A binder for this site on Immunity protein 35 from Pelagibius litoralis has to cover a chemically mixed surface: aromatic rings on and beside a set of strands, aliphatic side chains on a helix, and charges of both signs. Burying the greasy parts releases water, but any polar group buried along with them needs a new partner.

Target sequence: MPHDPKILERLRDATAALTRLERGEEPSPEELKAAPKLDWWYLTEHHGALALGGVVTGHPTLPEGAHIYTSCLLWVAEDQRAARTLSRFYRLGTPLDDVLATKN

The starting binder is a nanobody: QVQLQESGGGLVQAGGSLRLSCAASGSIGSIYIMGWYRQAPGKQRELVAAIISDGNTKYANSVKGRFTISRDNAANTVYLQMNSLKPEDTAVYYCNVVDLPRLLRPKDYWGQGTQVTVSS

Here is the predicted structure of the unmutated complex.
């Protein structure tokens, strides 16, 4: 299993975010502006954990338009416009199921 | 441009099996989705099955447990194994491929369709 040398930092940041979200707070506009966007997204399993798959834009280290799997999925907004993984927030665009259904 | 070639359709008795194939060729970027849609006379085209580049699959409820989608990534070919066929499966089956060129918007490609007829 790959070692994440910043795992403690990621867990601390994710715990802080989840604490706010559990109180009913939404991600701030600044957090969402900084977040990459996933389109054609879907729930999946990656390295034995729940994750999102999708096509990403605005990711700090990955190419524009790449198909990715996220780190462990921790939270999804009720309106499905945002999610939090272990590593970061994502903005969520069009779900894959909608893409598949619109090809009538 | 991507070209799709479907094969494997035909006439079969209820309870029988067919295997559809669809090969993609041409100027292929990175195939994201391959799948099968079907259209019976007087009805809208509906999703039958799709397979995503990571191997995740989606099926219409009416075919779950009877149909299996699979792909050969090296050959850019998708298959639909159709078992326990029923007369209501009668339709033209269309291959669909979504290609993700790195610098371009996703592009949908469609086959010409192959007829599947299930007699009672």

Residues are numbered sequentially along each chain, not by an antibody scheme. All structures and outcomes here are computed, with each mutation's effect inferred from a predicted complex and never measured. Each design is compared with the working design, initially the starting nanobody, and mutations always refer to the binder.

The first design is K58L+R105S. K58, in CDR2, forms a salt bridge with target D97 and lies against target L100, while R105 in CDR3 has no stable partner. In this variant, the predicted hold on the target is weaker. No reliable pose emerges. Leucine cannot pair with D97, a plausible cost, but the two mutations cannot be separated.

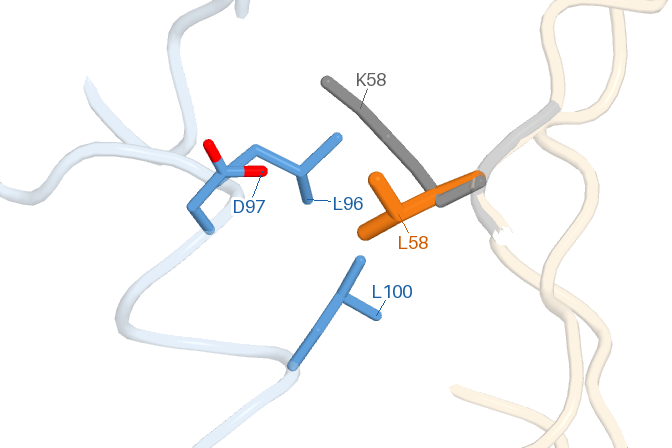
K58L overlaid on the earlier pose near target L96, D97 and L100, with the old side chain gray, the new one orange and target residues blue. Here and below, any dashes link polar atoms that lie close in one sampled model; the text counts only contacts that most of the models share.

I33V shortens a CDR1 side chain that contacts target W40, L96 and L100. Carrying it, the binder is improved in predicted binding, and I33V enters the working design. Valine keeps both leucines but gives up W40, and a few contacts elsewhere disappear. Those losses do not explain a gain, though the smaller side chain may fit more comfortably against the helix.

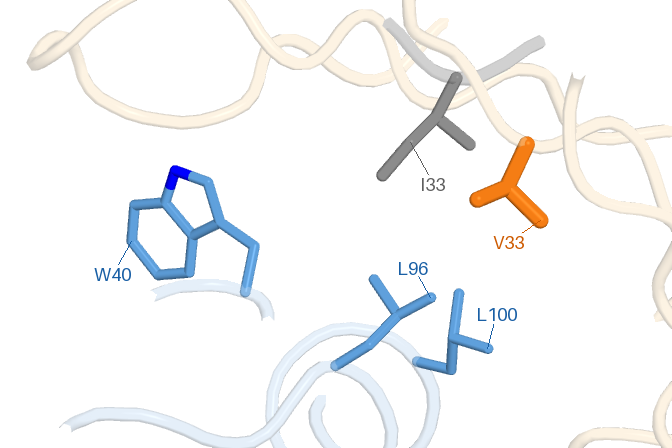
I33V with target W40, L96 and L100.

L103R replaces a CDR3 leucine that only grazes target T57. The computed effect on binding is about neutral, and the leucine stays. Arginine finds no lasting partner, so this position probably contributes little here.

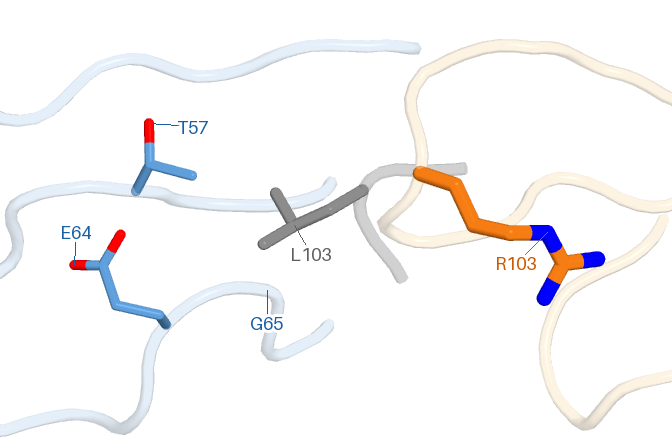
L103R with target T57, E64 and G65.

D54H alters a CDR2 aspartate that hydrogen-bonds to target Y42, T44 and Y69. In comparison to the working design, the variant shows essentially no change in predicted affinity and is not kept. Histidine loses those bonds and rests against target H67. Buried hydrogen bonds must repay the cost of shedding water, so their net value may be small.

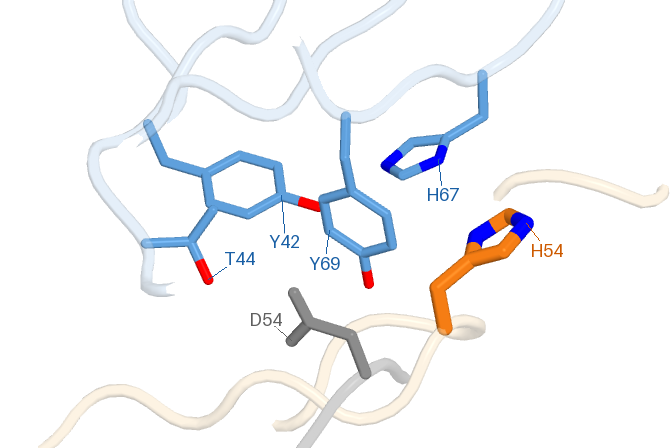
D54H with target Y42, T44, H67 and Y69.

D54S puts a small hydroxyl in place of the same hydrogen-bonding aspartate. Predicted affinity stands roughly level with that of the working design, which is retained. Serine makes no steady contact and the pose shifts: the K58 salt bridge and the contacts of binder I52 go, while the CDR3 backbone gains hydrogen bonds to target H67. Similar outcomes can conceal different interfaces.

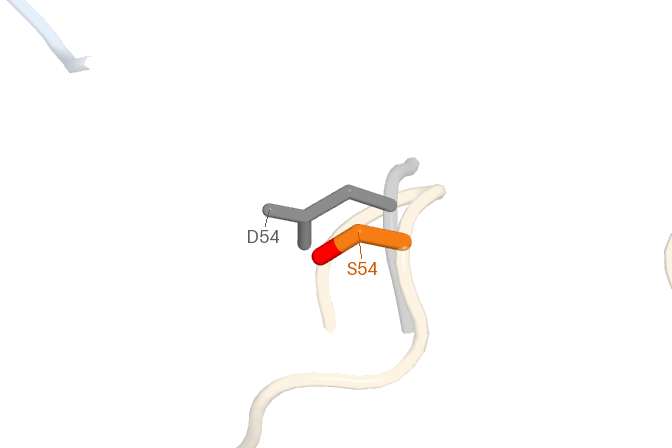
D54S, with the old binder overlaid on the new pose and no target residue near enough to draw.

V33K+R102N changes the valine lying on target L96 and L100, along with a CDR3 arginine that touches target G65. The pair greatly weakens predicted affinity and is dropped. The complex has no dependable pose. A lysine charge pressed against leucines is the natural suspect, although R102N may contribute.

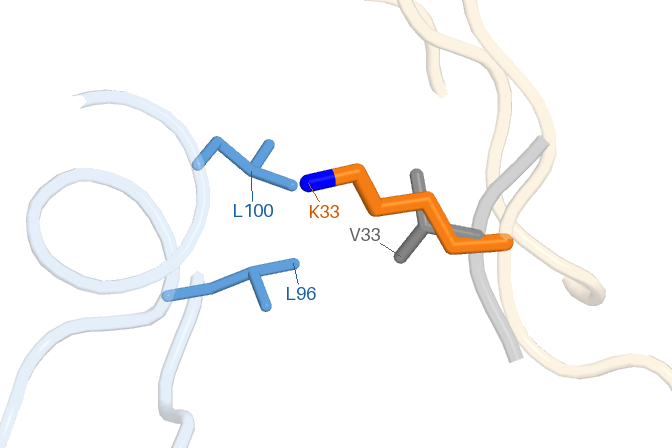
V33K overlaid on the earlier pose, with target L96 and L100.

D108N removes the charge from a CDR3 aspartate that sits against target K103 in a salt bridge. The binder's modelled hold is weaker, so D108 stays. No pose is predicted with confidence. Because asparagine is nearly the same size and shape, the negative charge is probably what matters.

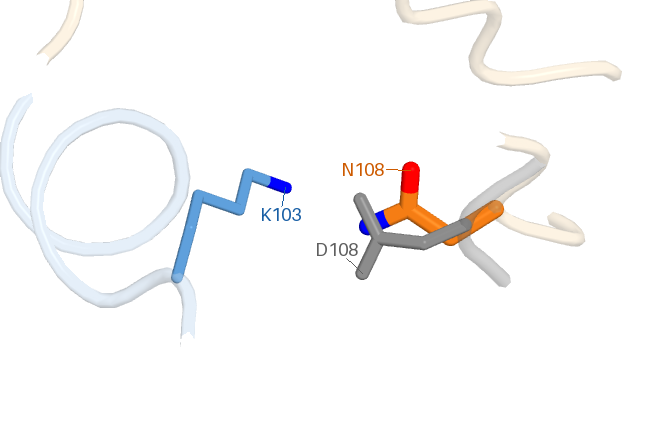
D108N overlaid on the earlier pose, with target K103.

V33T+N56D modifies the valine on the target's helical leucines and a CDR2 asparagine hydrogen-bonded to target T44. Carrying both, the binder is impaired in predicted binding, and neither is kept. Again the pose is uncertain. Threonine brings a hydroxyl to a greasy patch and aspartate adds a charge near target E45; either could be responsible.

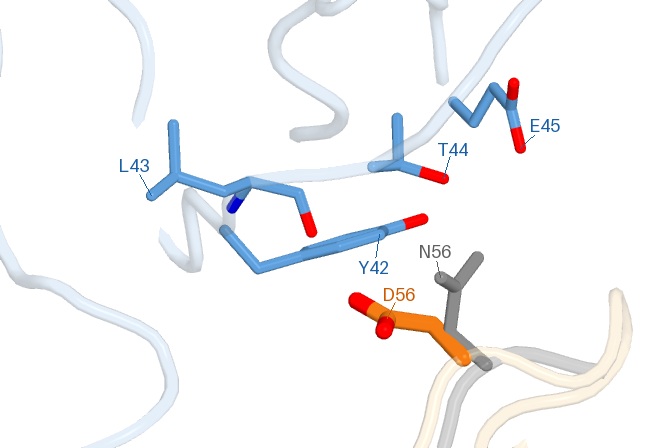
N56D overlaid on the earlier pose, with target Y42, L43, T44 and E45.

I31F+D54Y introduces two aromatic rings. I31 in CDR1 touches target H67, and D54 has its hydrogen bonds to target Y42, T44 and Y69. The predicted effect is strongly favorable, and both join the working design. F31 reaches across target W40, Y42, V55 and H67. Y54 lies against H67 and bonds to Y69 through its own backbone, while binder N56 gains contact with Y42. Broad rings plausibly suit this aromatic surface, but neither mutation can take the credit alone.

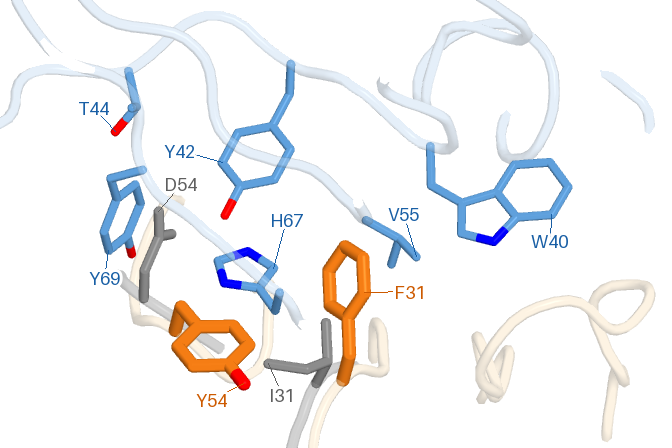
I31F+D54Y with target W40, Y42, T44, V55, H67 and Y69.

R102G removes an arginine side chain that now hydrogen-bonds to the backbone of target E64 and touches G65. Compared with the working design, the binder shows a gain in predicted affinity, and the mutation is carried forward. The glycine backbone forms a hydrogen bond to target W40, and binder Y54 settles against Y69. Glycine's flexibility may let CDR3 adopt a better-fitting shape.

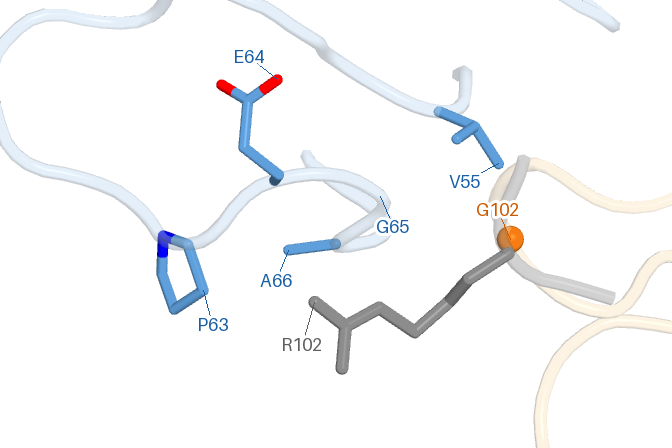
R102G with target V55, P63, E64, G65 and A66.

Y54S+N96H replaces the tyrosine lying on target H67 and Y69, and an asparagine at the base of CDR3 that brushes target K103. Predicted affinity falls far below that of the working design, which stands. Serine keeps contact with Y69 but loses H67, and H96 still only brushes K103. The G102 hydrogen bond and other CDR3 contacts vanish. Serine was tolerated at 54 earlier, so the cause may be histidine disturbing the loop, a new dependence on the tyrosine, or both.

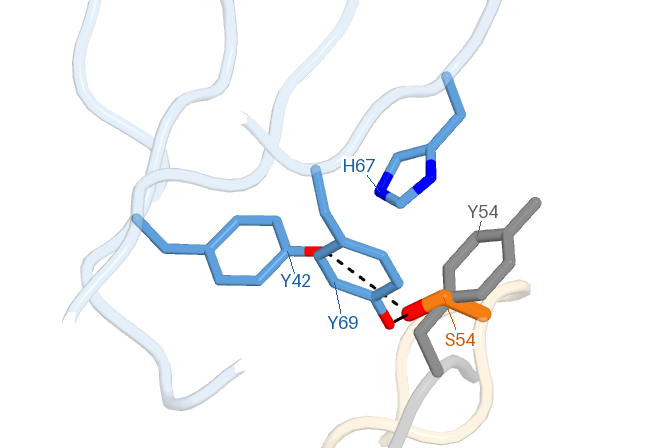
Y54S with target Y42, H67 and Y69.

L103V shortens the binder leucine, which now rests on target T57 and G65. This leaves predicted affinity about as it is, and leucine is retained. Valine only skims target W40, V55, T57 and G65. As with arginine earlier, the result suggests a permissive position.

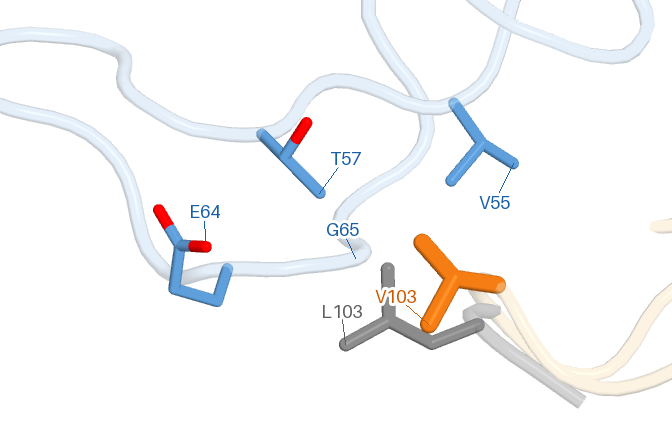
L103V with target V55, T57, E64 and G65.

L100N makes a polar residue of the binder's CDR3 leucine that lies against target W40. The predicted hold is much weaker, and the mutation is discarded. Asparagine still touches W40, but contacts rearrange elsewhere, with binder F31, V33 and Y54 losing target Y42, L96 and Y69 respectively. An amide is probably a poor substitute for hydrocarbon beside the indole ring, even though the contact survives.

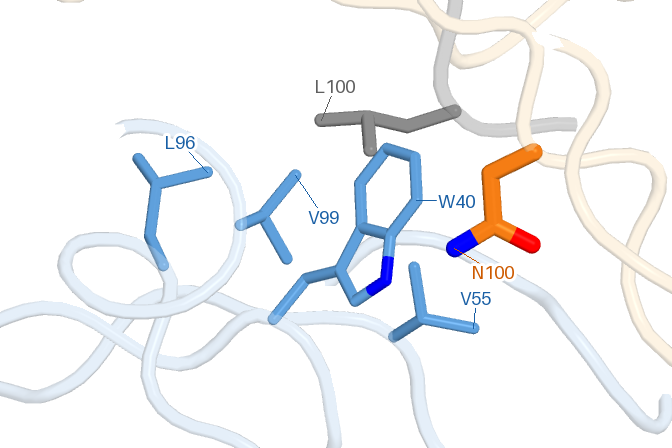
L100N with target W40, V55, L96 and V99.

F31I+P106S changes the phenylalanine spanning target W40, Y42, V55 and H67, and a CDR3 proline touching target W40 and V99. Carrying the pair, the binder is severely impaired in predicted binding, so both old residues stay. Isoleucine reaches only W40 and V55, serine loses V99, and the G102 hydrogen bond disappears. Reduced coverage and a looser loop are both plausible causes.

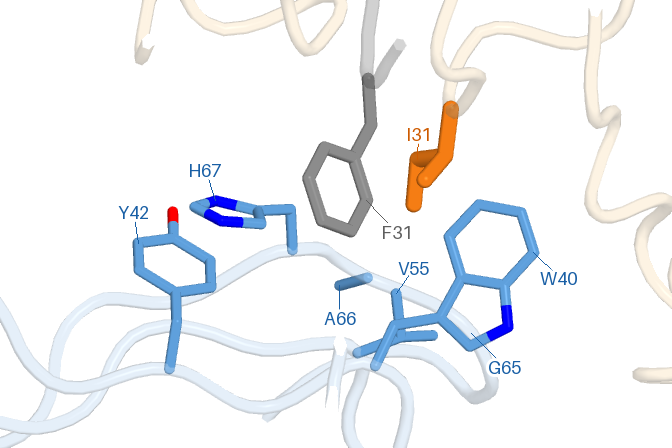
F31I with target W40, Y42, V55, G65, A66 and H67.

F31L+N56D alters that same phenylalanine, plus the asparagine that touches target Y42 and bonds to the backbone of L43. The computed effect is detrimental, and the pair is set aside. Leucine retains only H67, while aspartate stays on Y42 and bonds to T44 and Y69 instead. Lost ring contacts could explain this, but N56D has also appeared in another weakened design.

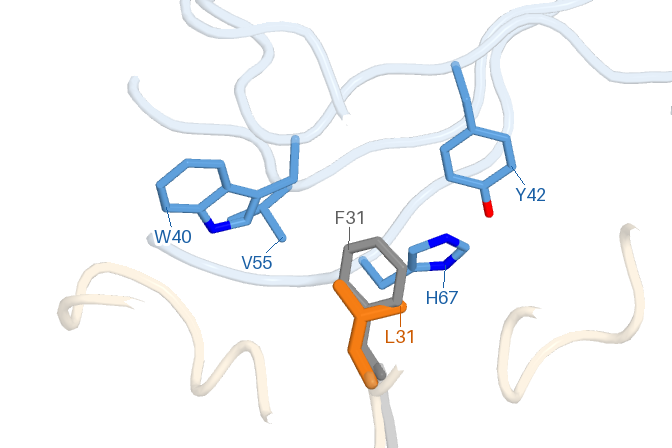
F31L with target W40, Y42, V55 and H67.

V33I restores the original isoleucine where valine contacts target L96 and L100. Against the working design, it shows a loss of predicted affinity, so valine remains. Isoleucine touches the same leucines, while binder V98 takes over from P106 on target V99. The contacts say little about why, but valine is now favored in two backgrounds, suggesting limited room.

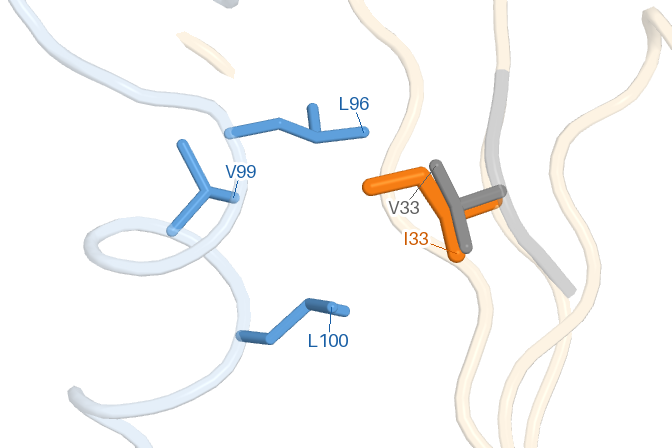
V33I with target L96, V99 and L100.

K58R exchanges the lysine that pairs with target D97 and touches target L100 for another cation. Predicted affinity stands about level, and lysine is kept. Arginine preserves the salt bridge but not the leucine contact, consistent with charge being the main requirement.

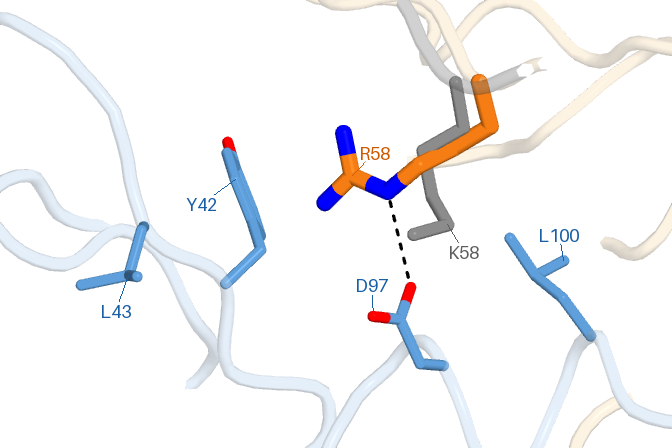
K58R with target Y42, L43, D97 and L100.

The best design overall carries I31F+I33V+D54Y+R102G. It has a confidently modelled interface and is predicted to bind far better than the starting nanobody.

Final sequence: QVQLQESGGGLVQAGGSLRLSCAASGSIGSFYVMGWYRQAPGKQRELVAAIISYGNTKYANSVKGRFTISRDNAANTVYLQMNSLKPEDTAVYYCNVVDLPGLLRPKDYWGQGTQVTVSS

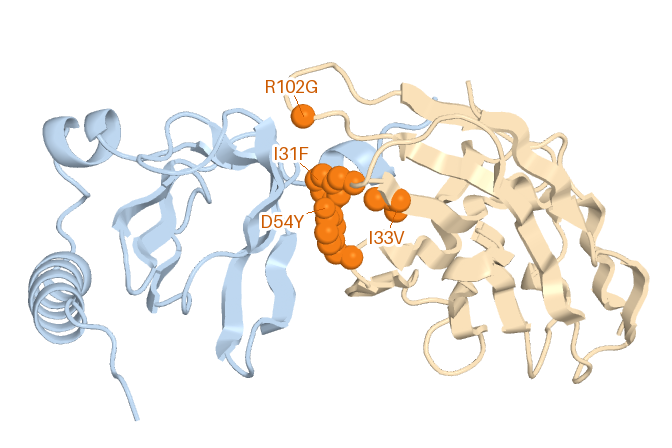
The final complex, with the target pale blue, the binder pale orange and side chains that differ from the start as orange spheres.

The predictions favor nonpolar coverage of target W40 and its neighbors. Leucine at binder position 100 and proline at 106 lie against that tryptophan, and glycine at 102 offers it a backbone hydrogen bond. Phenylalanine at 31 and tyrosine at 54, supported as a pair, cover the patch formed by target W40, Y42, V55, H67 and Y69. Target L96 and L100 are best met by a compact valine at binder position 33.

The predictions also favor matched charges: aspartate at binder position 108 for target K103, and lysine or arginine at 58 for target D97. Binder position 103 tolerates variation. The clearest things to avoid are a polar amide at binder position 100, neutralizing 108, and enlarging 33 to isoleucine. Polar residues at 33, aliphatic replacements for F31, aspartate at 56 and loss of the charge at 58 also look unfavorable, although each was seen only alongside another mutation.